# Tuning a minibinder against a HeH/LEM domain protein

The target is a HeH/LEM domain-containing protein from an unclassified Hydrogenophaga, and the binder is a 93-residue miniprotein. Every structure and binding change reported here is a computational prediction, not an observation.

Target sequence: MNRLIPLVAVLITRDAMTILPRDLPEHELPIAQAVFGEDNVEVKGPVDGETVKLDVTQEADRLAGKYGADALEKAYGTNFKGAITKACGSLGELAPDDGDETPSKPLAEMTKAELVAHAEAEGIAIDPDASKAKILEAIRAAA

Starting binder: QEEPKPEEFGGISNYIRFNLPQGNDSVNIYIRLKKDGTFDVLVIKESYGKIILRERFIVSESELKSVVRKYFKDFEKREPIIKDLDFLINLLR

This is the structural model for those sequences.
Amino acid sequence: MNRLIPLVAVLITRDAMTILPRDLPEHELPIAQAVFGEDNVEVKGPVDGETVKLDVTQEADRLAGKYGADALEKAYGTNFKGAITKACGSLGELAPDDGDETPSKPLAEMTKAELVAHAEAEGIAIDPDASKAKILEAIRAAA
Amino acid sequence: QEEPKPEEFGGISNYIRFNLPQGNDSVNIYIRLKKDGTFDVLVIKESYGKIILRERFIVSESELKSVVRKYFKDFEKREPIIKDLDFLINLLR
């Protein structure tokens, strides 16, 4: 199950010689604060209109690989897998599987660029220079 | 000191910067991860506040670790920084 999670811009100061500017999913922020210290993670604000698509069922494992399970436990408690899953569900909208970043909407409402991206994701052969109507017809025929 | 603009990193705002000062000179090493899994590295050397070298290159992860360790070896005051280099690189993912 994929979710589109809002990003927050942060500046992480590891020490006098090392900075790590980055855009983090909002649920990741407490983990970064637990690892680096709250005073060393400056929250710049939301990244307007920017989201990241994450598989909620894999997110705790991804973060444990990134920060270590001890950091997750410090930020989210003993049941950090459940807490992280709940946080992702509260923060994000459901997204289609397979990495589709376009909001799910009827094919007829998509732009030409969205239809081309859809065809490429589905493995449908289309002429990207063809009209929107031709591309839409090709996509529907392959269904 | 001025941070690189996102356009210099292909529009990516996630990076690591190491600042390695030595006397009137400094080296700034900027590292980002590209979508294809390679690392984009920008090295800016300054002397007396003026840029004397600006290099950009693309490397694999093993090449990146070798390059970073080489620079840090020359700047002994930064030894504690490189001991968790794998962790720092992993944060780019």

The binder's first strand and the loop before it lie along a target strand, with binder Tyr15, Arg17 and Asn19 making backbone hydrogen bonds to target Pro21, Ile19 and Met17. The binder's second helix sits alongside. There, Asp84 forms a salt bridge with target Arg14, Phe87 rests on target Val35 and Phe36, and Leu91 nestles among target Leu20, Phe36, Lys66 and Tyr67.

Each mutant is built on, and compared with, the best design so far, which I call the reference. Mutations are always in the binder.

## 1. S13Y/N90W/L92W

Binder Ser13 hydrogen-bonds to target Asp23, Asn90 bonds to the backbone of target Gly65, and Leu92 grazes target Arg22. All three become large aromatics.

This form of the binder is predicted to grip the target far less tightly. It finds no reliable pose, so there are no new contacts to read. Bulky rings may not fit where small polar groups did, but any of the three could be responsible.

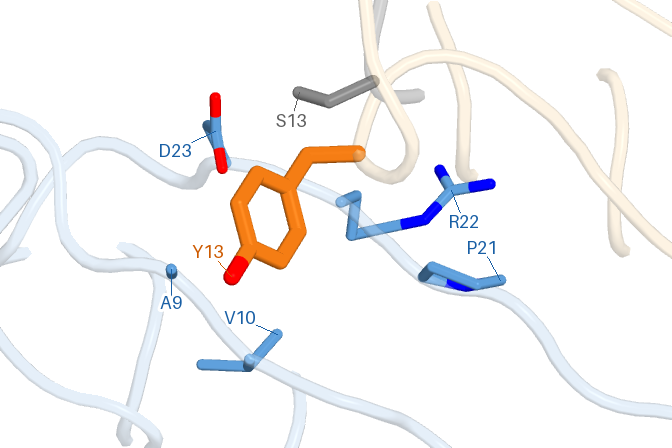
S13Y laid onto the reference pose near target Pro21, Arg22 and Asp23, with the old side chain in gray, the new one in orange and target residues in blue. Each close-up shows one of several predicted models, with close polar atoms joined by dashes; the text follows the consensus of the predictions, so the two can differ.

## 2. Y15F/P80K/L91I

Binder Tyr15 lies against target Pro21, Pro80 brushes target Arg14, and Leu91 fills the hydrophobic patch around target Leu20 and Phe36.

Under these mutations, predicted affinity moves upward, and this mutant becomes the reference. Ile91 keeps leucine's contacts and adds a backbone hydrogen bond to target Lys66, while binder Phe87 now reaches target Arg14. Phe15 stays on Pro21 without the backbone bond, and Lys80 only skims target Asp15 and Met17. A better-seated helix is a plausible explanation, though no mutation is tested alone.

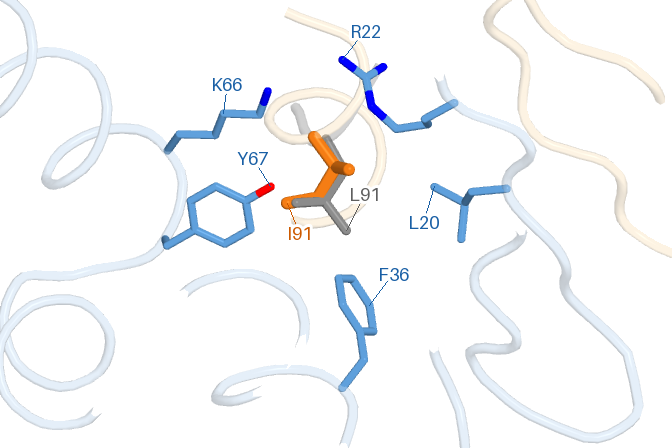
L91I among target Leu20, Arg22, Phe36, Lys66 and Tyr67.

## 3. E3H/L88T/I91T

Binder Glu3 has no steady partner. Leu88 presses on target Arg14 and Leu20, and Ile91 occupies the neighboring hydrophobic patch.

The change is predicted to hurt binding. His3 finds no partner either, and Thr88 hardly reaches the target. Thr91 hydrogen-bonds to target Arg22 but gives up the packing, and binder Phe87 slips off target Val35. Threonine is probably too small and polar to cover this greasy surface.

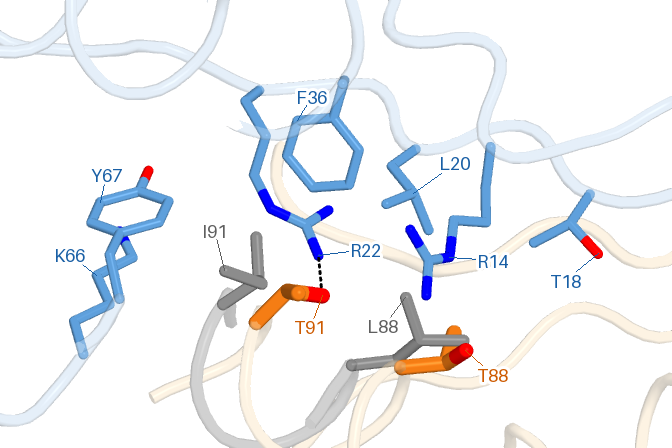
L88T and I91T near target Arg14, Leu20, Arg22 and Phe36.

## 4. E3Y/E7K/S26T/K77L

Binder Glu3, Glu7 and Ser26 make no lasting contact, while Lys77 leans on target Met17.

With these mutations in place, predicted binding is stronger than for the reference, so all four are carried forward. Tyr3 spreads over target Leu11, Ile19 and Pro21, and binder Phe15 regains the backbone bond to Pro21. Leu77 offers target Met17 a fully nonpolar partner, while Lys7 and Thr26 stay out of the interface. The new hydrophobic cover from Tyr3 is the likeliest contributor, perhaps helped by Leu77.

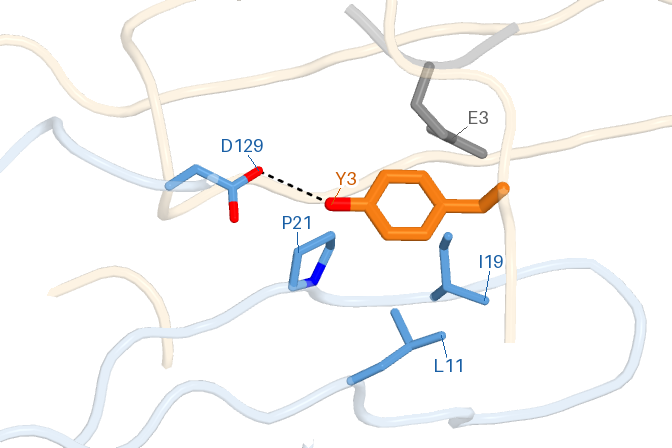
E3Y beside target Leu11, Ile19 and Pro21, with the old binder laid onto the new pose.

## 5. Q1E/S13E/K35F

Binder Gln1 makes backbone hydrogen bonds with target Glu42 and Lys44. Ser13 bonds to target Asp23, and Lys35 forms a salt bridge with target Glu122.

The prediction is that this trio weakens binding. Glu1 keeps only glancing contact, Glu13 touches Asp23 without the hydrogen bond, and Phe35 loses Glu122. Each mutation adds negative charge or removes positive charge beside an acidic target residue, which probably explains the decline.

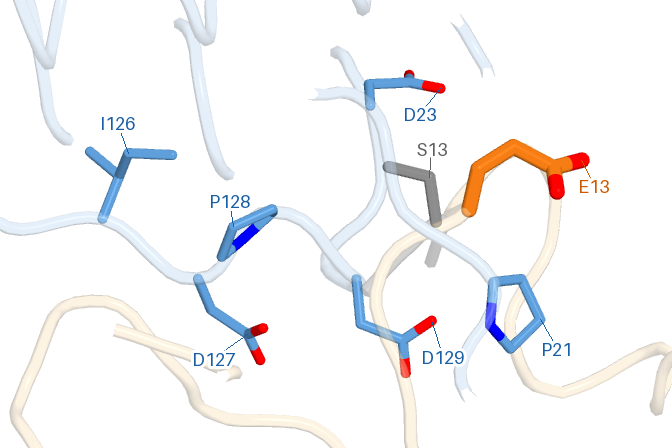
S13E near target Pro21, Asp23, Asp127 and Asp129.

## 6. I58T/L64V/D74G

Binder Ile58 is in the fourth strand, Leu64 in the first helix and Asp74 in a loop. None has a steady target contact.

Introduce these mutations and what you get is no real shift in predicted binding, so the reference stays. The new residues also sit clear of the target, which likely accounts for the result. Binder Lys80 settles against target Met17, with no evident benefit.

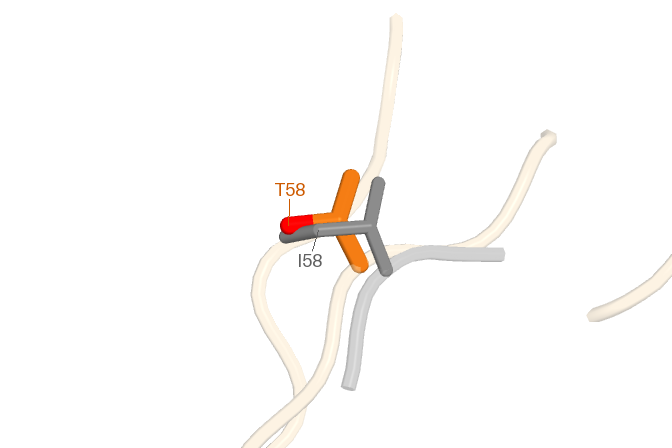
I58T, with no target residue close enough to draw.

## 7. R17L/D84E/R93T

Binder Arg17 pairs with and packs against target Ile19. Asp84 bridges to target Arg14 while sitting near the like-charged target Asp15, and Arg93 grazes target Lys66.

This form is predicted to hold the target less tightly. Yet Leu17 and Glu84 preserve the old interactions, and Thr93 adds a backbone bond to Lys66. Binder Leu88 does lose target Arg14, but the contacts offer no clear explanation.

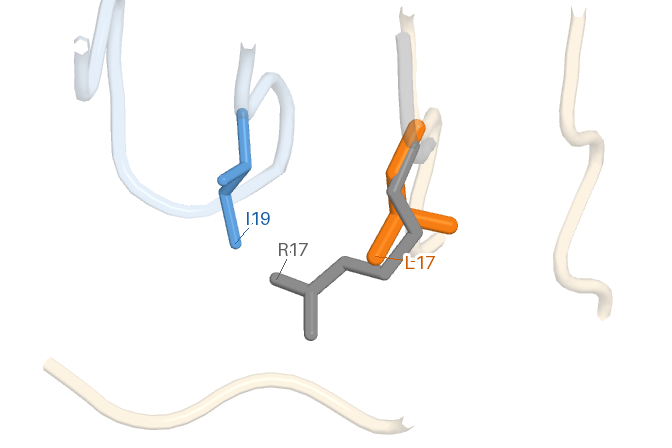
R17L beside target Ile19.

## 8. Q1E/I16V/K35F/F87Q

Binder Gln1 and Lys35 hold target Glu42, Lys44 and Glu122. Ile16 rests on target Leu20, and Phe87 covers target Arg14, Val35 and Phe36.

Here the modelled affinity moves sharply downward. Glu1 and Phe35 again lose their partners. Val16 still reaches Leu20, but Gln87 leaves Phe36 and only brushes Arg14 and Val35. Mutant 5 shares Q1E/K35F and falls less far, so I suspect the missing ring at 87, although the shorter Val16 may contribute.

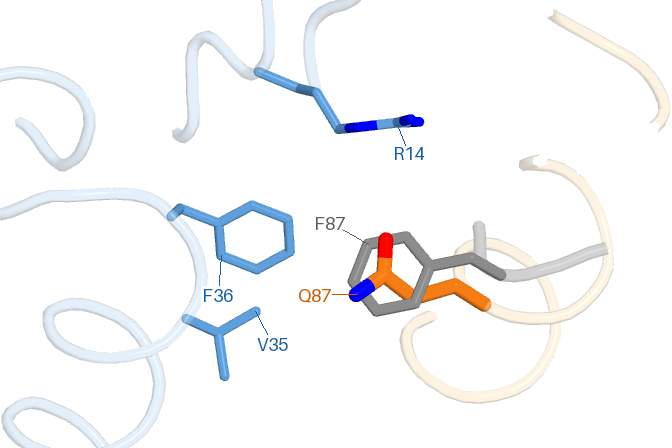
F87Q near target Arg14, Val35 and Phe36.

## 9. Q1H/F18I/I81K/L92F

Binder Gln1 bonds with target Glu42 and Lys44, Phe18 lies on target Thr18, Ile81 lies on target Met17, and Leu92 just reaches target Arg22.

The change is predicted to be roughly neutral for binding, and it is not kept. The pose shifts. Lys81 gains a salt bridge to target Asp15 and a hydrogen bond to Thr18, and Phe92 packs against target Leu20, Arg22, Phe36 and Lys66. Meanwhile, His1 and Ile18 make only light contact, and binder Ile91 loses Leu20. Gains and losses seem to cancel.

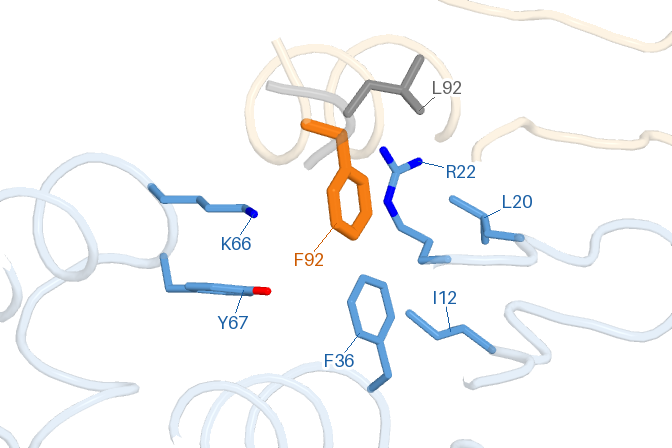
L92F among target Leu20, Arg22, Phe36, Lys66 and Tyr67.

## 10. Y3V/I12S/N14T/F15Y

Binder Tyr3 covers target Leu11, Ile19 and Pro21, while Ile12 has no steady partner. Asn14 hydrogen-bonds to target Arg22 and the Asp23 backbone, and Phe15 sits on Pro21.

With this set in place, computed binding is weaker than for the reference. Val3 no longer reaches Pro21, and Thr14 loses the hydrogen bonds. Ser12 remains out of contact, and Tyr15 behaves like phenylalanine. The shorter reach at positions 3 and 14 is the likelier cost, along with a looser fit at binder Ile91.

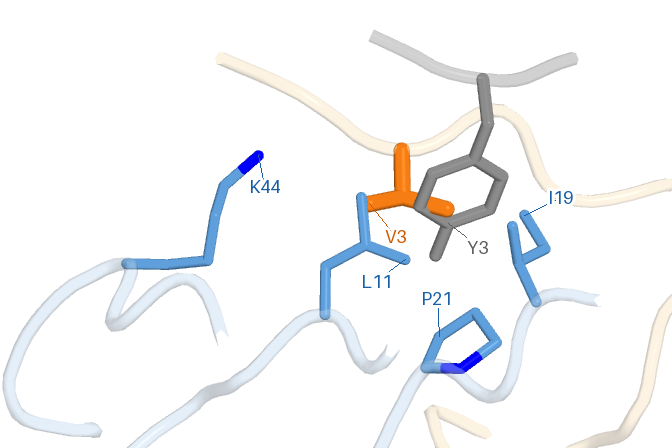
Y3V near target Leu11, Ile19, Pro21 and Lys44, with the old binder laid onto the new pose.

## 11. K5E/N14S/F15L/L20A

Binder Lys5 has no steady contact. Asn14 and Phe15 hold the target stretch from Pro21 to Asp23, and the binder's Leu20 packs against target Met17.

My guess, following the prediction, is that these mutations greatly weaken binding. Ser14 and Ala20 scarcely touch their partners, Leu15 stays on Pro21 without the backbone bond, and Glu5 finds nothing. The pose also moves. Trimming side chains at both ends of the paired strand probably loosens it.

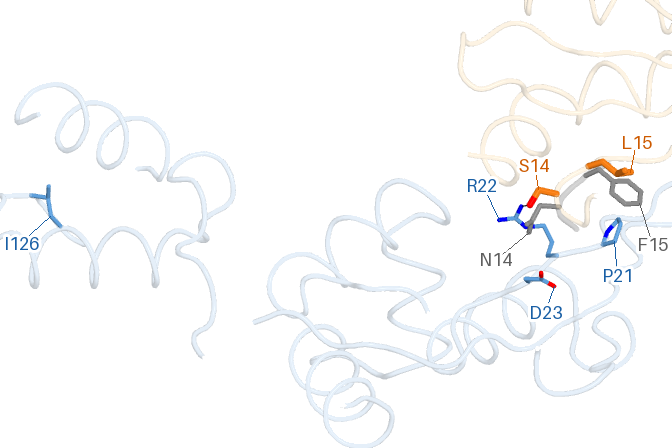
N14S and F15L near target Pro21, Arg22 and Asp23.

## 12. F15Q/I16R/L77F

Binder Phe15, Ile16 and Leu77 make nonpolar contacts with target Pro21, Leu20 and Met17, respectively.

Introduce these three and the result is a steep decline in predicted binding, with no dependable pose. Forcing a charged arginine against Leu20 could be costly, as could replacing the ring on Pro21 with an amide. The effect of the larger Phe77 cannot be separated from either.

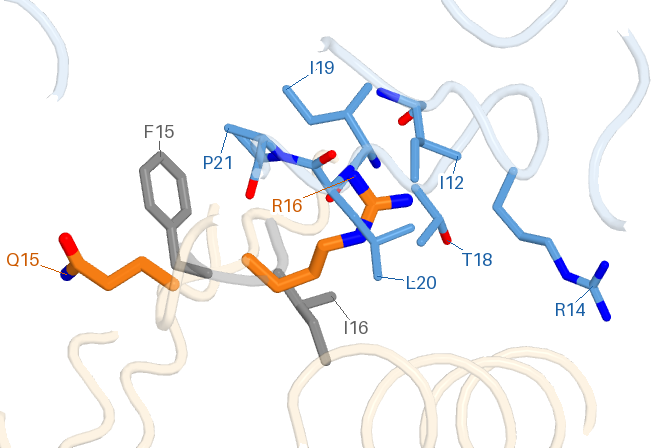
F15Q and I16R laid onto the reference pose near target Ile19, Leu20 and Pro21.

## 13. F15L/R32Y/K34I/R93Y

Binder Phe15 rests on target Pro21, and Arg93 brushes target Lys66. Arg32 and Lys34, in the second strand, lack steady partners.

This form is expected to grip the target less tightly. The new residues contact much what the old ones did, but binder Asn14 loses its hydrogen bond to target Arg22, and binder Ile91 loses its bond to Lys66. Leucine may support this region less well than a ring, though removing three positive charges could also matter.

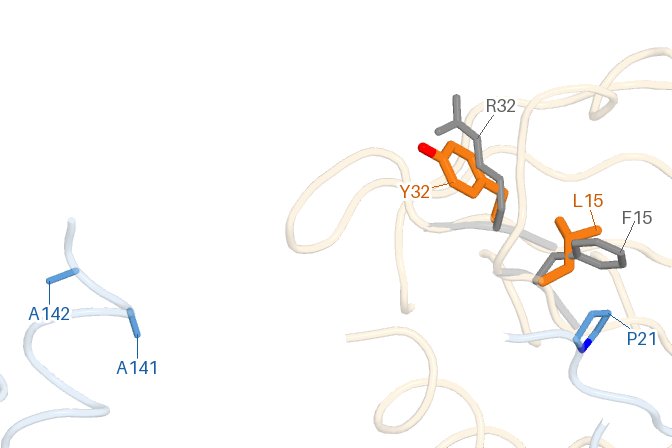
F15L and R32Y with target Pro21, Ala141 and Ala142.

## 14. L20I/R32K/I81L/F87H

Binder Leu20 and Ile81 both touch target Met17, Arg32 has no steady partner, and Phe87 covers target Arg14, Val35 and Phe36.

Under these mutations, predicted affinity drops a long way, and no trustworthy pose emerges. The first three swaps are chemically mild, which points toward the smaller, more polar histidine at 87. Altered branching around Met17 remains another possibility.

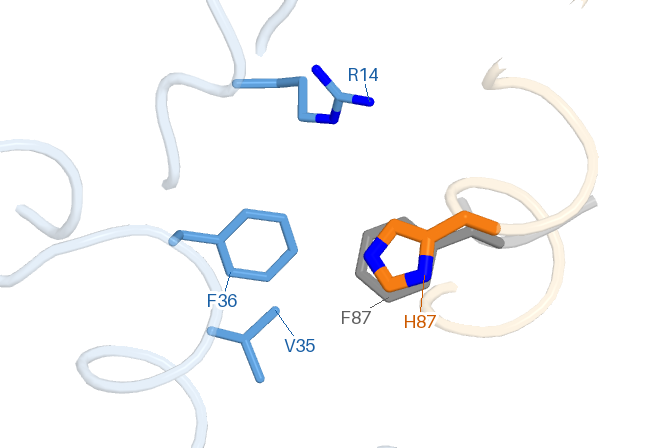
F87H near target Arg14, Val35 and Phe36.

## 15. N19V/K35E/F87Y

Binder Asn19 pairs with the backbone of target Met17, Lys35 bridges to target Glu122, and Phe87 sits on target Arg14, Val35 and Phe36.

The change is computed to hurt binding. Val19 keeps the pairing and adds packing on Met17, but Glu35 loses the salt bridge. Tyr87 lets go of Val35, and binder Ile91 loses Phe36. The reversed charge and an extra hydroxyl on a hydrophobic surface are both plausible causes.

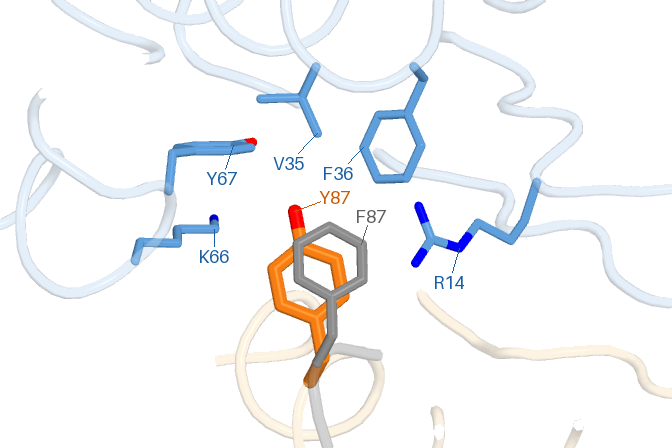
F87Y near target Arg14, Val35, Phe36, Lys66 and Tyr67.

## 16. N19D/L77F/D84A/L92Y

Binder Asn19 and Leu77 contact target Met17, Asp84 forms the salt bridge with target Arg14, and Leu92 grazes target Arg22.

With these in place, predicted binding is far weaker than for the reference, and the pose is too uncertain to interpret. Alanine cannot form the salt bridge, which is one likely cost. L77F also appears in mutant 12, so crowding at Met17 is a suspect too.

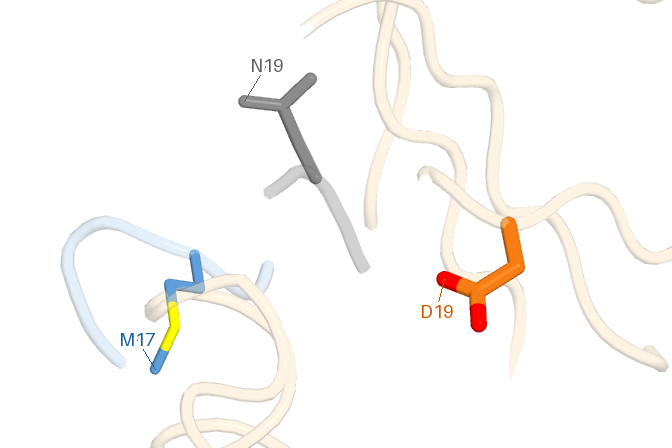
N19D laid onto the reference pose beside target Met17.

## The best design

Mutant 4 is the best overall, carrying E3Y/E7K/Y15F/S26T/K77L/P80K/L91I. It is predicted to bind far better than the starting design, and its interface is modelled with confidence.

Final binder: QEYPKPKEFGGISNFIRFNLPQGNDTVNIYIRLKKDGTFDVLVIKESYGKIILRERFIVSESELKSVVRKYFKDFELREKIIKDLDFLINILR

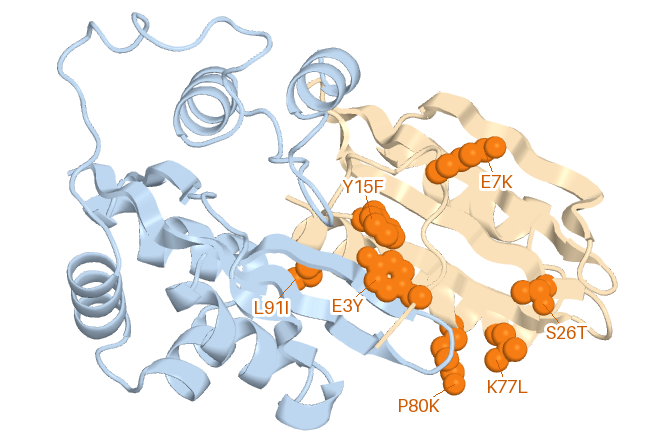
The final complex, with the target in pale blue, the binder in pale orange and side chains that differ from the start as orange spheres.

## What this target wants

Because mutations come in groups, preferences at individual positions are inferences. The predictions favor a binder strand paired with target Met17 through Pro21 and surrounded by nonpolar side chains. That means aromatics at binder positions 3 and 15 over target Pro21, isoleucine at 16 on target Leu20, and aliphatic residues at 20, 77 and 81 around target Met17.

On the binder's second helix, they favor Phe87, Leu88 and Ile91 covering the surface formed by target Leu20, Val35, Phe36 and Tyr67. Around the rim, they favor matched polar partners: binder Ser13 and Asn14 for target Arg22 and Asp23, Asp84 for target Arg14, Lys35 for target Glu122, and Asn90 for the backbone of target Gly65 and Lys66.

The predictions argue against polar replacements at binder positions 16, 87, 88 and 91, against shortening Asn14, and against acidic residues facing the target's own acids. Several bulky additions at once also fare poorly, and new contacts appear to bring little when they displace existing ones.